# Nanobody mutations against a DUF5318 domain-containing protein

The target is a DUF5318 domain-containing protein from an Acidimicrobiaceae bacterium: MAIGPATRGLVPDPRPADVDYRLVRQGRLTAFRNGVLARDLVCDAQPMLRRNAHHCGKRTGETCPVCEEYELAHVVYVFGPRLPAHGRCLSAPGELARYDARPGTFAVYTVEVCAACAWNHLVRVSSIGRG

The starting nanobody, numbered sequentially along its chain: QVQLVESGGGLVQAGGSLRLSCAASGITLSIYFVAWYRQDPGKQRALVARIFPGDITIYDDSVKGRFTISRDNAKNTVHLQMNSLKPEDTAVYYCNAELGPFQPGYWGQGTQVTVSS

The two are predicted to dock like this:
Amino acid sequence: MAIGPATRGLVPDPRPADVDYRLVRQGRLTAFRNGVLARDLVCDAQPMLRRNAHHCGKRTGETCPVCEEYELAHVVYVFGPRLPAHGRCLSAPGELARYDARPGTFAVYTVEVCAACAWNHLVRVSSIGRG
Amino acid sequence: QVQLVESGGGLVQAGGSLRLSCAASGITLSIYFVAWYRQDPGKQRALVARIFPGDITIYDDSVKGRFTISRDNAKNTVHLQMNSLKPEDTAVYYCNAELGPFQPGYWGQGTQVTVSS
Repeated sequence: MAIGPATRGLVPDPRPADVDYRLVRQGRLTAFRNGVLARDLVCDAQPMLRRNAHHCGKRTGETCPVCEEYELAHVVYVFGPRLPAHGRCLSAPGELARYDARPGTFAVYTVEVCAACAWNHLVRVSSIGRG
Repeated sequence: QVQLVESGGGLVQAGGSLRLSCAASGITLSIYFVAWYRQDPGKQRALVARIFPGDITIYDDSVKGRFTISRDNAKNTVHLQMNSLKPEDTAVYYCNAELGPFQPGYWGQGTQVTVSS
């Protein structure tokens, strides 16, 4: 039995070629906690992103680092040929695998979002497709 | 203040080349996805090319193989190398930088590209 591709779930598995935003995230949180960044500059998820986190997000088991009360969700967007300029939010397992099987190169954004307080940050950017 | 400034446009004969530049101040482009859009008279802006963090690139089908988007992080600049230019490539080209989905983005004022027969 073959192991399925890293794109079988809703959220892509991390790969070495991915761009990881963990250090950038830590820097923004440190600036917020030290009073350098105001809360409304870190809790700035737009309404559509918050809605997508609520309806389409994958639960993380991790608590929001700003409000410290609600669980973070991962929201996945795909960008690429013949897709809207603002990307397409994925809502179902298997969608990543369909894009991964297509000709071309697709960028996949994994975003963490607190739907309650509007904290949001990139987690990583991945590349999929048969390009 | 955040500012994106395009340069490198102009008049060129068909088959020629141009190199557009988008220089940023007030933000670090390396963490933004940066795109070139074009606008034809009377039409909405259309995506030409986009570069993501980690240098993943996406192109409109009409420019694949002719245009190359690239990033120079040391100069905080993104470029569009435009080769084998056609009269159809005539448009105003705009630089756009966004940090994530549905986040406010920044736009430059545009640079005119004109390709003569």

All structures and binding outcomes here are computational predictions, not measurements.

## Arginine 50 to valine

With arginine 50 changed to valine, the binder's predicted hold on the target loosens sharply. In the starting design, which is the first baseline, this CDR2 arginine hydrogen-bonds to the backbone of target Ala85. Valine's side chain cannot make that bond, and the mutant has no reliable modelled placement.

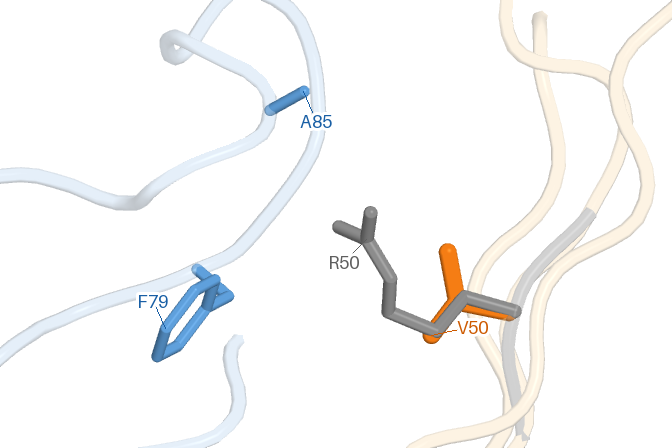
Arginine 50 to valine, overlaid on the baseline pose near Phe79 and Ala85, with the old side chain gray, the new one orange and target residues blue. These views use one predicted model apiece and draw its polar contacts as dashes; the description keeps to bonds found in a majority of the models.

## Proline 53 to tyrosine

Mutating proline 53 to tyrosine in CDR2 brings essentially no change in predicted affinity. Proline rests against target Tyr21, whereas tyrosine reaches Pro16, Ala17, Val19 and Val125 and hydrogen-bonds to the Ala17 backbone. However, binder Asp61 loses its salt bridge to target Arg82, so gains and losses may cancel. Proline stays.

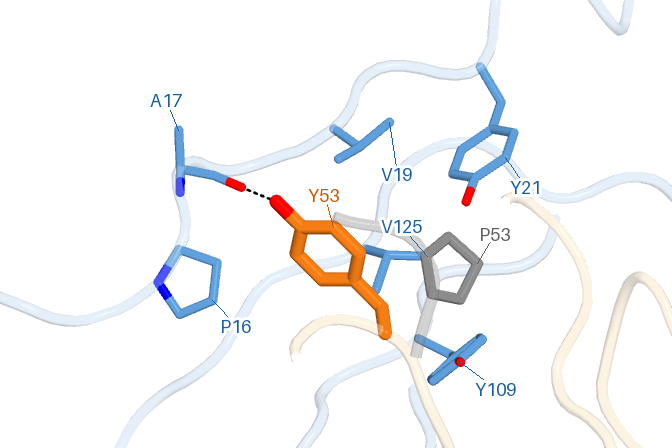
Proline 53 to tyrosine, with target Pro16, Ala17, Val19, Tyr21, Tyr109 and Val125.

## Proline 101 to serine

In the proline 101 to serine design, predicted recognition of the target is much poorer. This CDR3 proline nestles against target Tyr77, Phe79, Tyr109 and Val111, a largely aromatic surface suited to its nonpolar ring. Serine is small, polar and more flexible, and no dependable pose emerges.

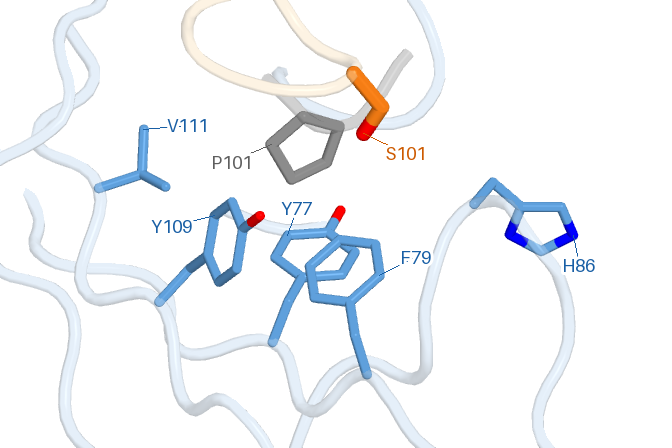
Proline 101 to serine, with target Tyr77, Phe79, His86, Tyr109 and Val111.

## Proline 101 to glutamine

Proline 101 to glutamine is classed as strongly affinity-lowering in the predictions. Glutamine offers the same aromatic patch a longer side chain with a polar tip, and the binder's placement is again uncertain. Extra length apparently cannot replace the ring.

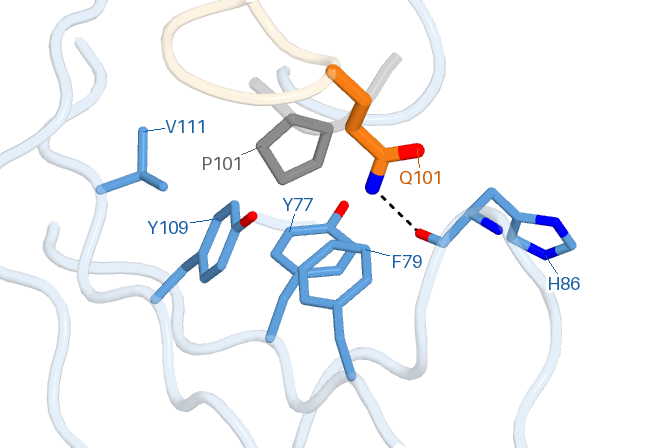
Proline 101 to glutamine, with target Tyr77, Phe79, His86, Tyr109 and Val111.

## Phenylalanine 33 to methionine

With phenylalanine 33 changed to methionine in CDR1, the predicted hold tightens greatly. Phenylalanine contacts target Tyr109, while methionine reaches Phe79 as well. Elsewhere, binder Leu99 gains contact with target Leu122 and Ile56 with target Thr105, and binder Ile31 replaces Pro53 against target Tyr21. A flexible hydrophobic chain probably fits these aromatics better than a rigid ring. This design becomes the baseline.

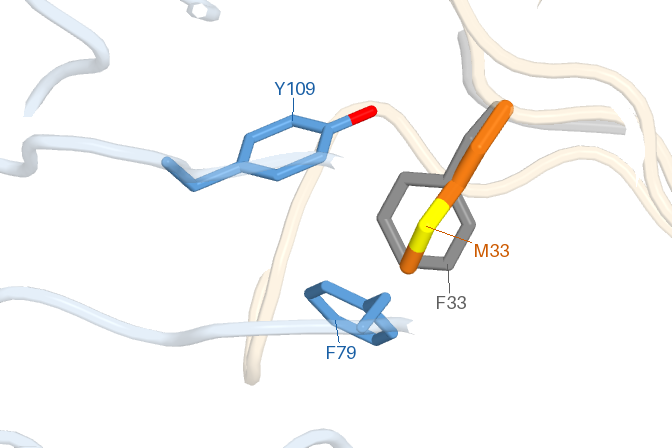
Phenylalanine 33 to methionine, with target Phe79 and Tyr109.

## Methionine 33 to serine

Methionine 33 to serine gives a loss in predicted affinity. Serine only grazes target Tyr109 and misses Phe79, and the contact between binder Leu99 and target Leu122 disappears. The position seems to need nonpolar reach, so methionine stays.

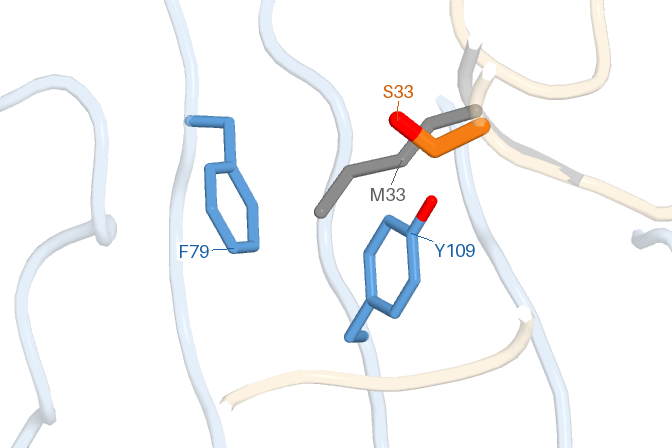
Methionine 33 to serine, with target Phe79 and Tyr109.

## Phenylalanine 102 to valine

In the phenylalanine 102 to valine design, predicted recognition is intact. In the baseline, this CDR3 residue lies against target Gln46, Met48, Leu49 and Tyr77, with a backbone hydrogen bond to Gln46. Valine loses the bond but touches the same residues, suggesting that an aromatic ring is optional. With no clear gain, the baseline stands.

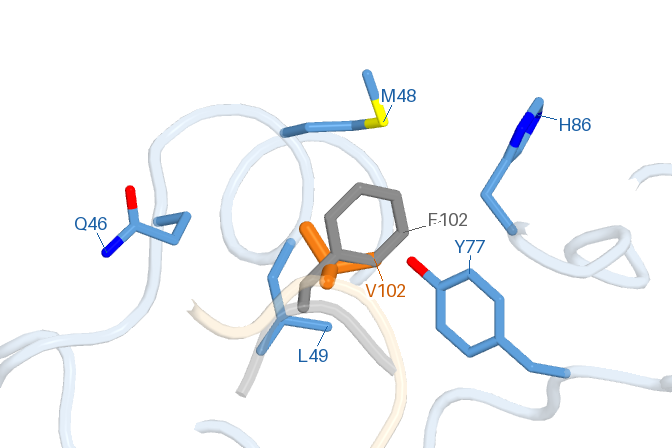
Phenylalanine 102 to valine, with target Gln46, Met48, Leu49, Tyr77 and His86.

## Proline 101 to threonine

Proline 101 to threonine is predicted to be strongly affinity-lowering. Threonine keeps target Tyr77 and Phe79 but loses Tyr109, and binder Leu99 parts from target Leu122. Although similar in size to proline, threonine lacks the ring that may hold CDR3 in shape.

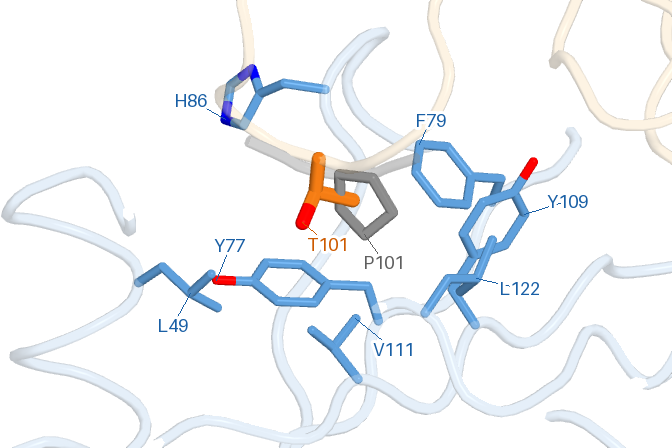
Proline 101 to threonine, with target Leu49, Tyr77, Phe79, His86, Tyr109, Val111 and Leu122.

## Phenylalanine 102 to isoleucine

With phenylalanine 102 changed to isoleucine, the predicted hold is about the same. Isoleucine still meets target Gln46, Met48 and Tyr77, without the Leu49 contact or the hydrogen bond to Gln46. Neither appears essential, and the mutation is not carried forward.

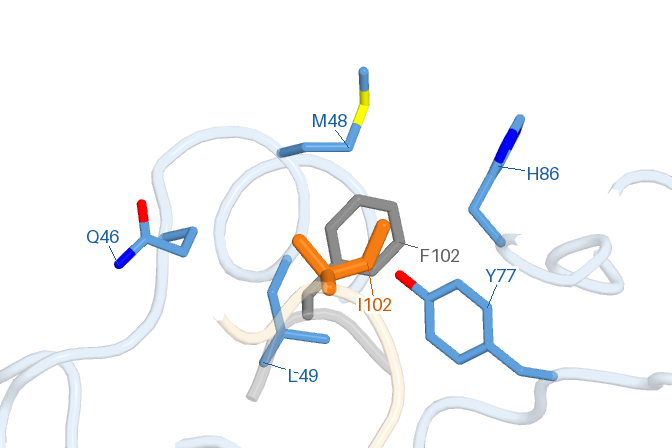
Phenylalanine 102 to isoleucine, with target Gln46, Met48, Leu49, Tyr77 and His86.

## Proline 101 to phenylalanine

Proline 101 to phenylalanine causes a large loss in computed affinity. Like threonine, phenylalanine touches target Tyr77 and Phe79 but not Tyr109, and binder Leu99 leaves target Leu122. Since a hydrophobic replacement fares poorly too, proline's compact shape and constrained backbone probably matter beyond its nonpolar character.

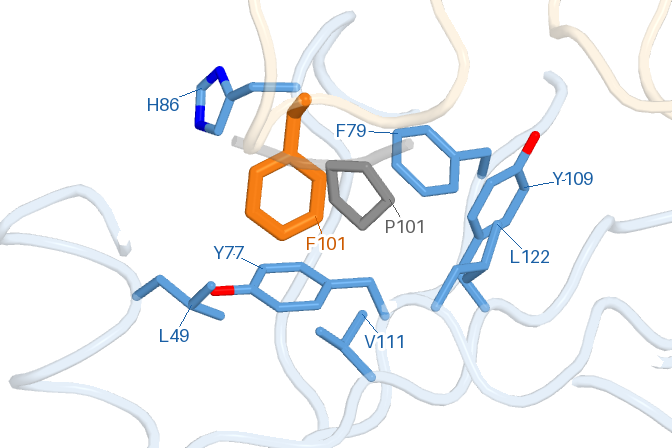
Proline 101 to phenylalanine, with target Leu49, Tyr77, Phe79, His86, Tyr109, Val111 and Leu122.

## Phenylalanine 102 to serine

In the phenylalanine 102 to serine design, modelled recognition is essentially preserved. Serine retains only target Leu49, giving up Gln46, Met48 and Tyr77. The contacts do not explain why this costs so little, but phenylalanine evidently contributes less than its footprint suggests. The baseline is unchanged.

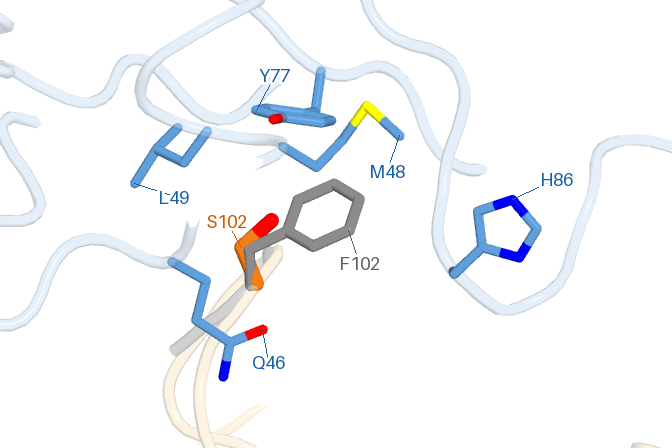
Phenylalanine 102 to serine, with target Gln46, Met48, Leu49, Tyr77 and His86.

## Phenylalanine 52 to leucine

Phenylalanine 52 to leucine is classed as affinity-lowering in the predictions. The CDR2 phenylalanine covers Phe79, Ala107 and Tyr109 on the target's strands, which leucine merely brushes. Binder Ile56 also loses target Ser127, and Leu99 loses target Leu122. Leucine is probably too small to fill the space.

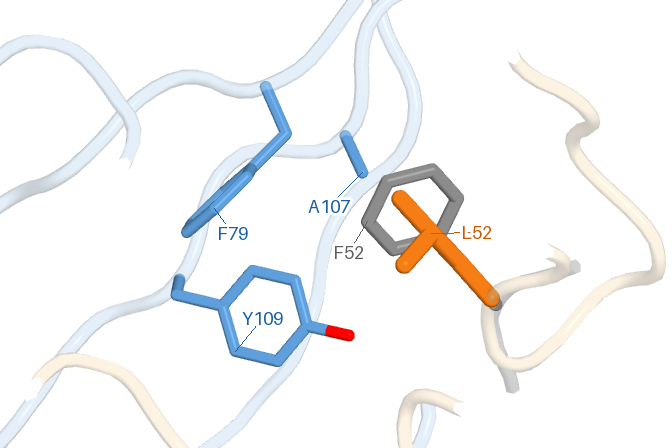
Phenylalanine 52 to leucine, with target Phe79, Ala107 and Tyr109.

## Arginine 50 to isoleucine

With arginine 50 changed to isoleucine, the predicted hold loosens greatly. The hydrogen bond to the target's Ala85 backbone gives way to a faint contact. Binder Leu47, Ile56 and Ile58 pick up target Ala85, Phe106 and Phe79, respectively, without compensating. Together with the valine result, this suggests that the site needs arginine's reach and hydrogen bonding.

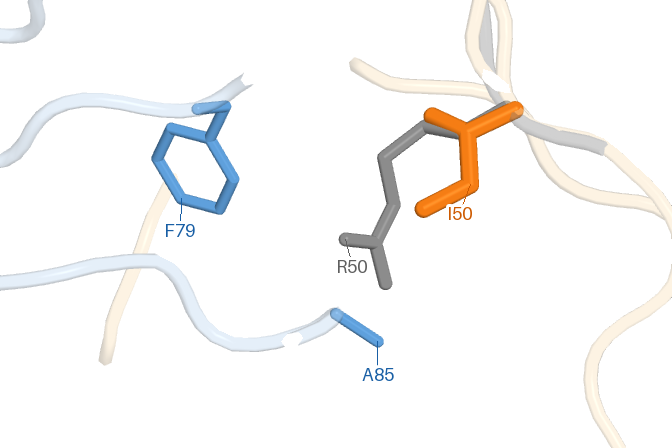
Arginine 50 to isoleucine, with target Phe79 and Ala85.

## Proline 101 to serine, with Met33

On the Met33 baseline, proline 101 to serine produces a large drop in predicted affinity. Serine keeps target Phe79 but loses Tyr77 and Tyr109. Binder Phe102 trades target Gln46 and Met48 for Val111, and Leu99 loses target Leu122. These changes along CDR3 fit the idea that proline organizes the loop.

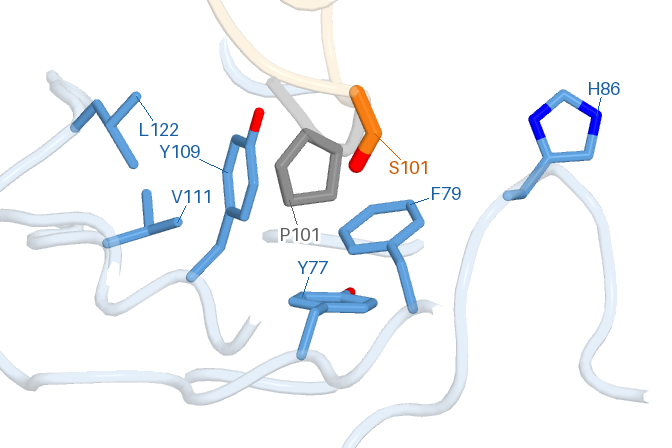
Proline 101 to serine, with target Tyr77, Phe79, His86, Tyr109, Val111 and Leu122.

## Phenylalanine 52 to tryptophan

In the phenylalanine 52 to tryptophan design, predicted recognition is poorer. Tryptophan keeps target Phe79, Ala107 and Tyr109, and binder Ile31, Ile56 and Ile58 find new contacts, but binder Met33 loses target Phe79. The larger ring may crowd methionine out. Smaller and larger replacements both fall short, so phenylalanine stays.

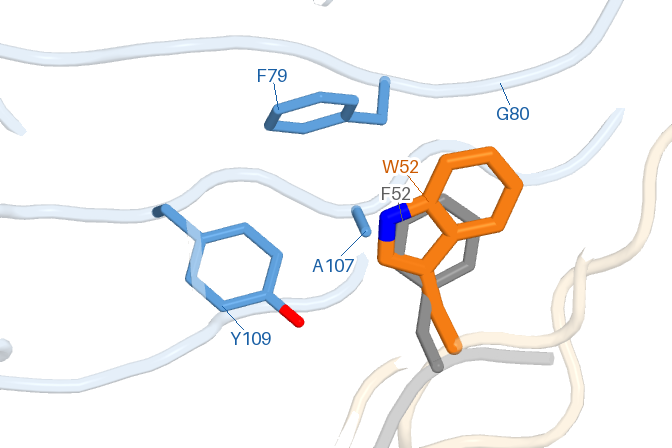
Phenylalanine 52 to tryptophan, with target Phe79, Gly80, Ala107 and Tyr109.

## Leucine 99 to arginine

Leucine 99 to arginine, in CDR3, is predicted to be affinity-enhancing. Leucine contacts target Leu122, whereas arginine forms a salt bridge with target Asp44, lies against Arg28 and makes a backbone hydrogen bond to Tyr109. The new polar bonds plausibly outweigh repulsion from Arg28.

Elsewhere, binder Leu47 gains target Ala85 and Phe52 gains target Val125, while binder Pro53 leaves target Val19 and takes over Tyr21 from Ile31. This design becomes the baseline.

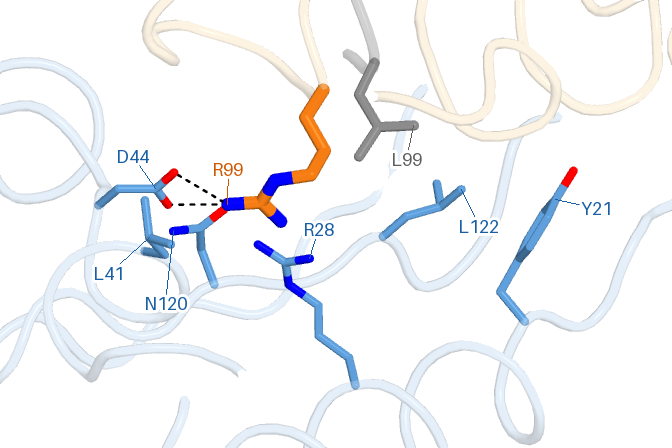
Leucine 99 to arginine, with target Tyr21, Arg28, Leu41, Asp44, Asn120 and Leu122.

## Phenylalanine 102 to arginine

With phenylalanine 102 changed to arginine, the predicted hold loosens sharply. In this baseline, phenylalanine touches target Met48, Leu49, Tyr77 and His86, and its backbone bonds to that of Gln46. Arginine finds no stable contact and the binder shifts, separating its Ile31, Arg99 and Pro104 from target Val24, Arg28 and Asp44, respectively. This mostly nonpolar patch seems to reject a long, charged side chain, although the tolerated neutral replacements were tested before Arg99 was present.

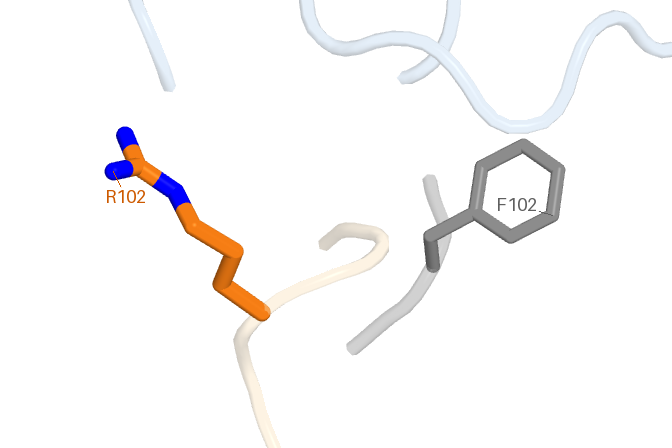
Phenylalanine 102 to arginine, with the old binder overlaid on the new pose and no target residue close enough to draw.

## Isoleucine 56 to serine

Isoleucine 56 to serine brings a large loss in predicted affinity. The CDR2 isoleucine lies across the target's strand residues Ala107, Val125, Ser126 and Ser127, while serine only skims Thr105, Ala107 and Ser127. The contacts that binder Leu47, Phe52 and Pro53 gained alongside Arg99 also vanish. Isoleucine's hydrophobic bulk probably keeps CDR2 seated, and it is retained.

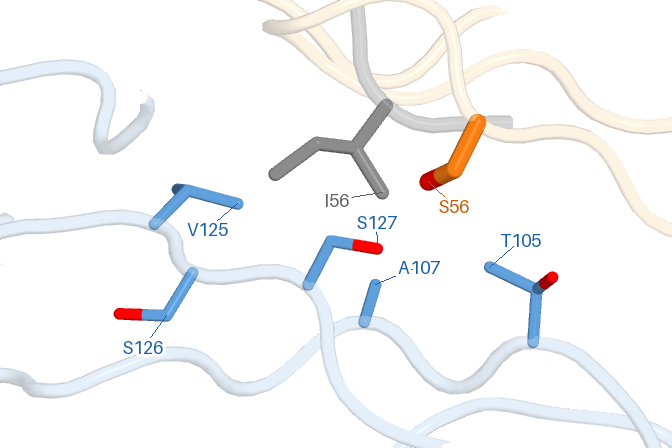
Isoleucine 56 to serine, with target Thr105, Ala107, Val125, Ser126 and Ser127.

## Phenylalanine 33 to methionine with leucine 99 to arginine

The best design combines these mutations. It has a confidently modelled interface and is predicted to bind far better than the starting nanobody.

Its sequence: QVQLVESGGGLVQAGGSLRLSCAASGITLSIYMVAWYRQDPGKQRALVARIFPGDITIYDDSVKGRFTISRDNAKNTVHLQMNSLKPEDTAVYYCNAERGPFQPGYWGQGTQVTVSS

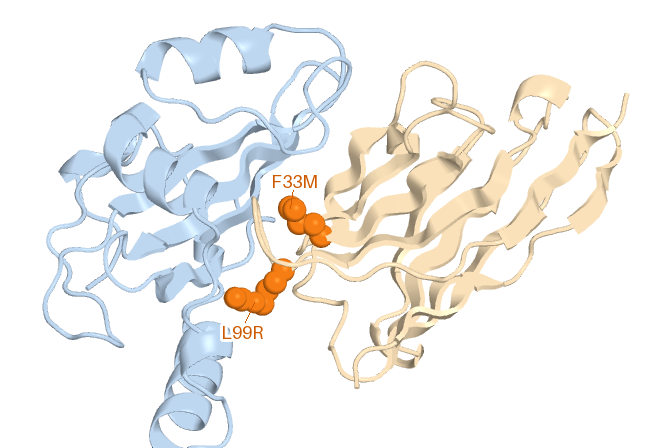
The final complex, with the target pale blue, the binder pale orange and the mutated side chains as orange spheres.

## What the target wants from a binder

The predictions favor closely fitted nonpolar side chains over the target's strands, around Tyr77, Phe79, Ala107, Tyr109 and Val125. On the binder, that means proline at 101, flexible methionine at 33, phenylalanine at 52 and a hydrophobic residue such as isoleucine at 56. They also favor arginine at 50, bonding to the target's Ala85 backbone, and arginine at 99, pairing with target Asp44.

Binder positions 53 and 102 appear more forgiving: tyrosine at 53, or valine, isoleucine or serine at 102, leaves predicted affinity about level. The models argue against replacing Pro101, putting branched hydrophobic residues at 50, shrinking or enlarging Phe52, using serine at 33 or 56, and placing arginine at 102. Additional contacts alone do not ensure better predicted binding, especially when they come at the expense of existing ones.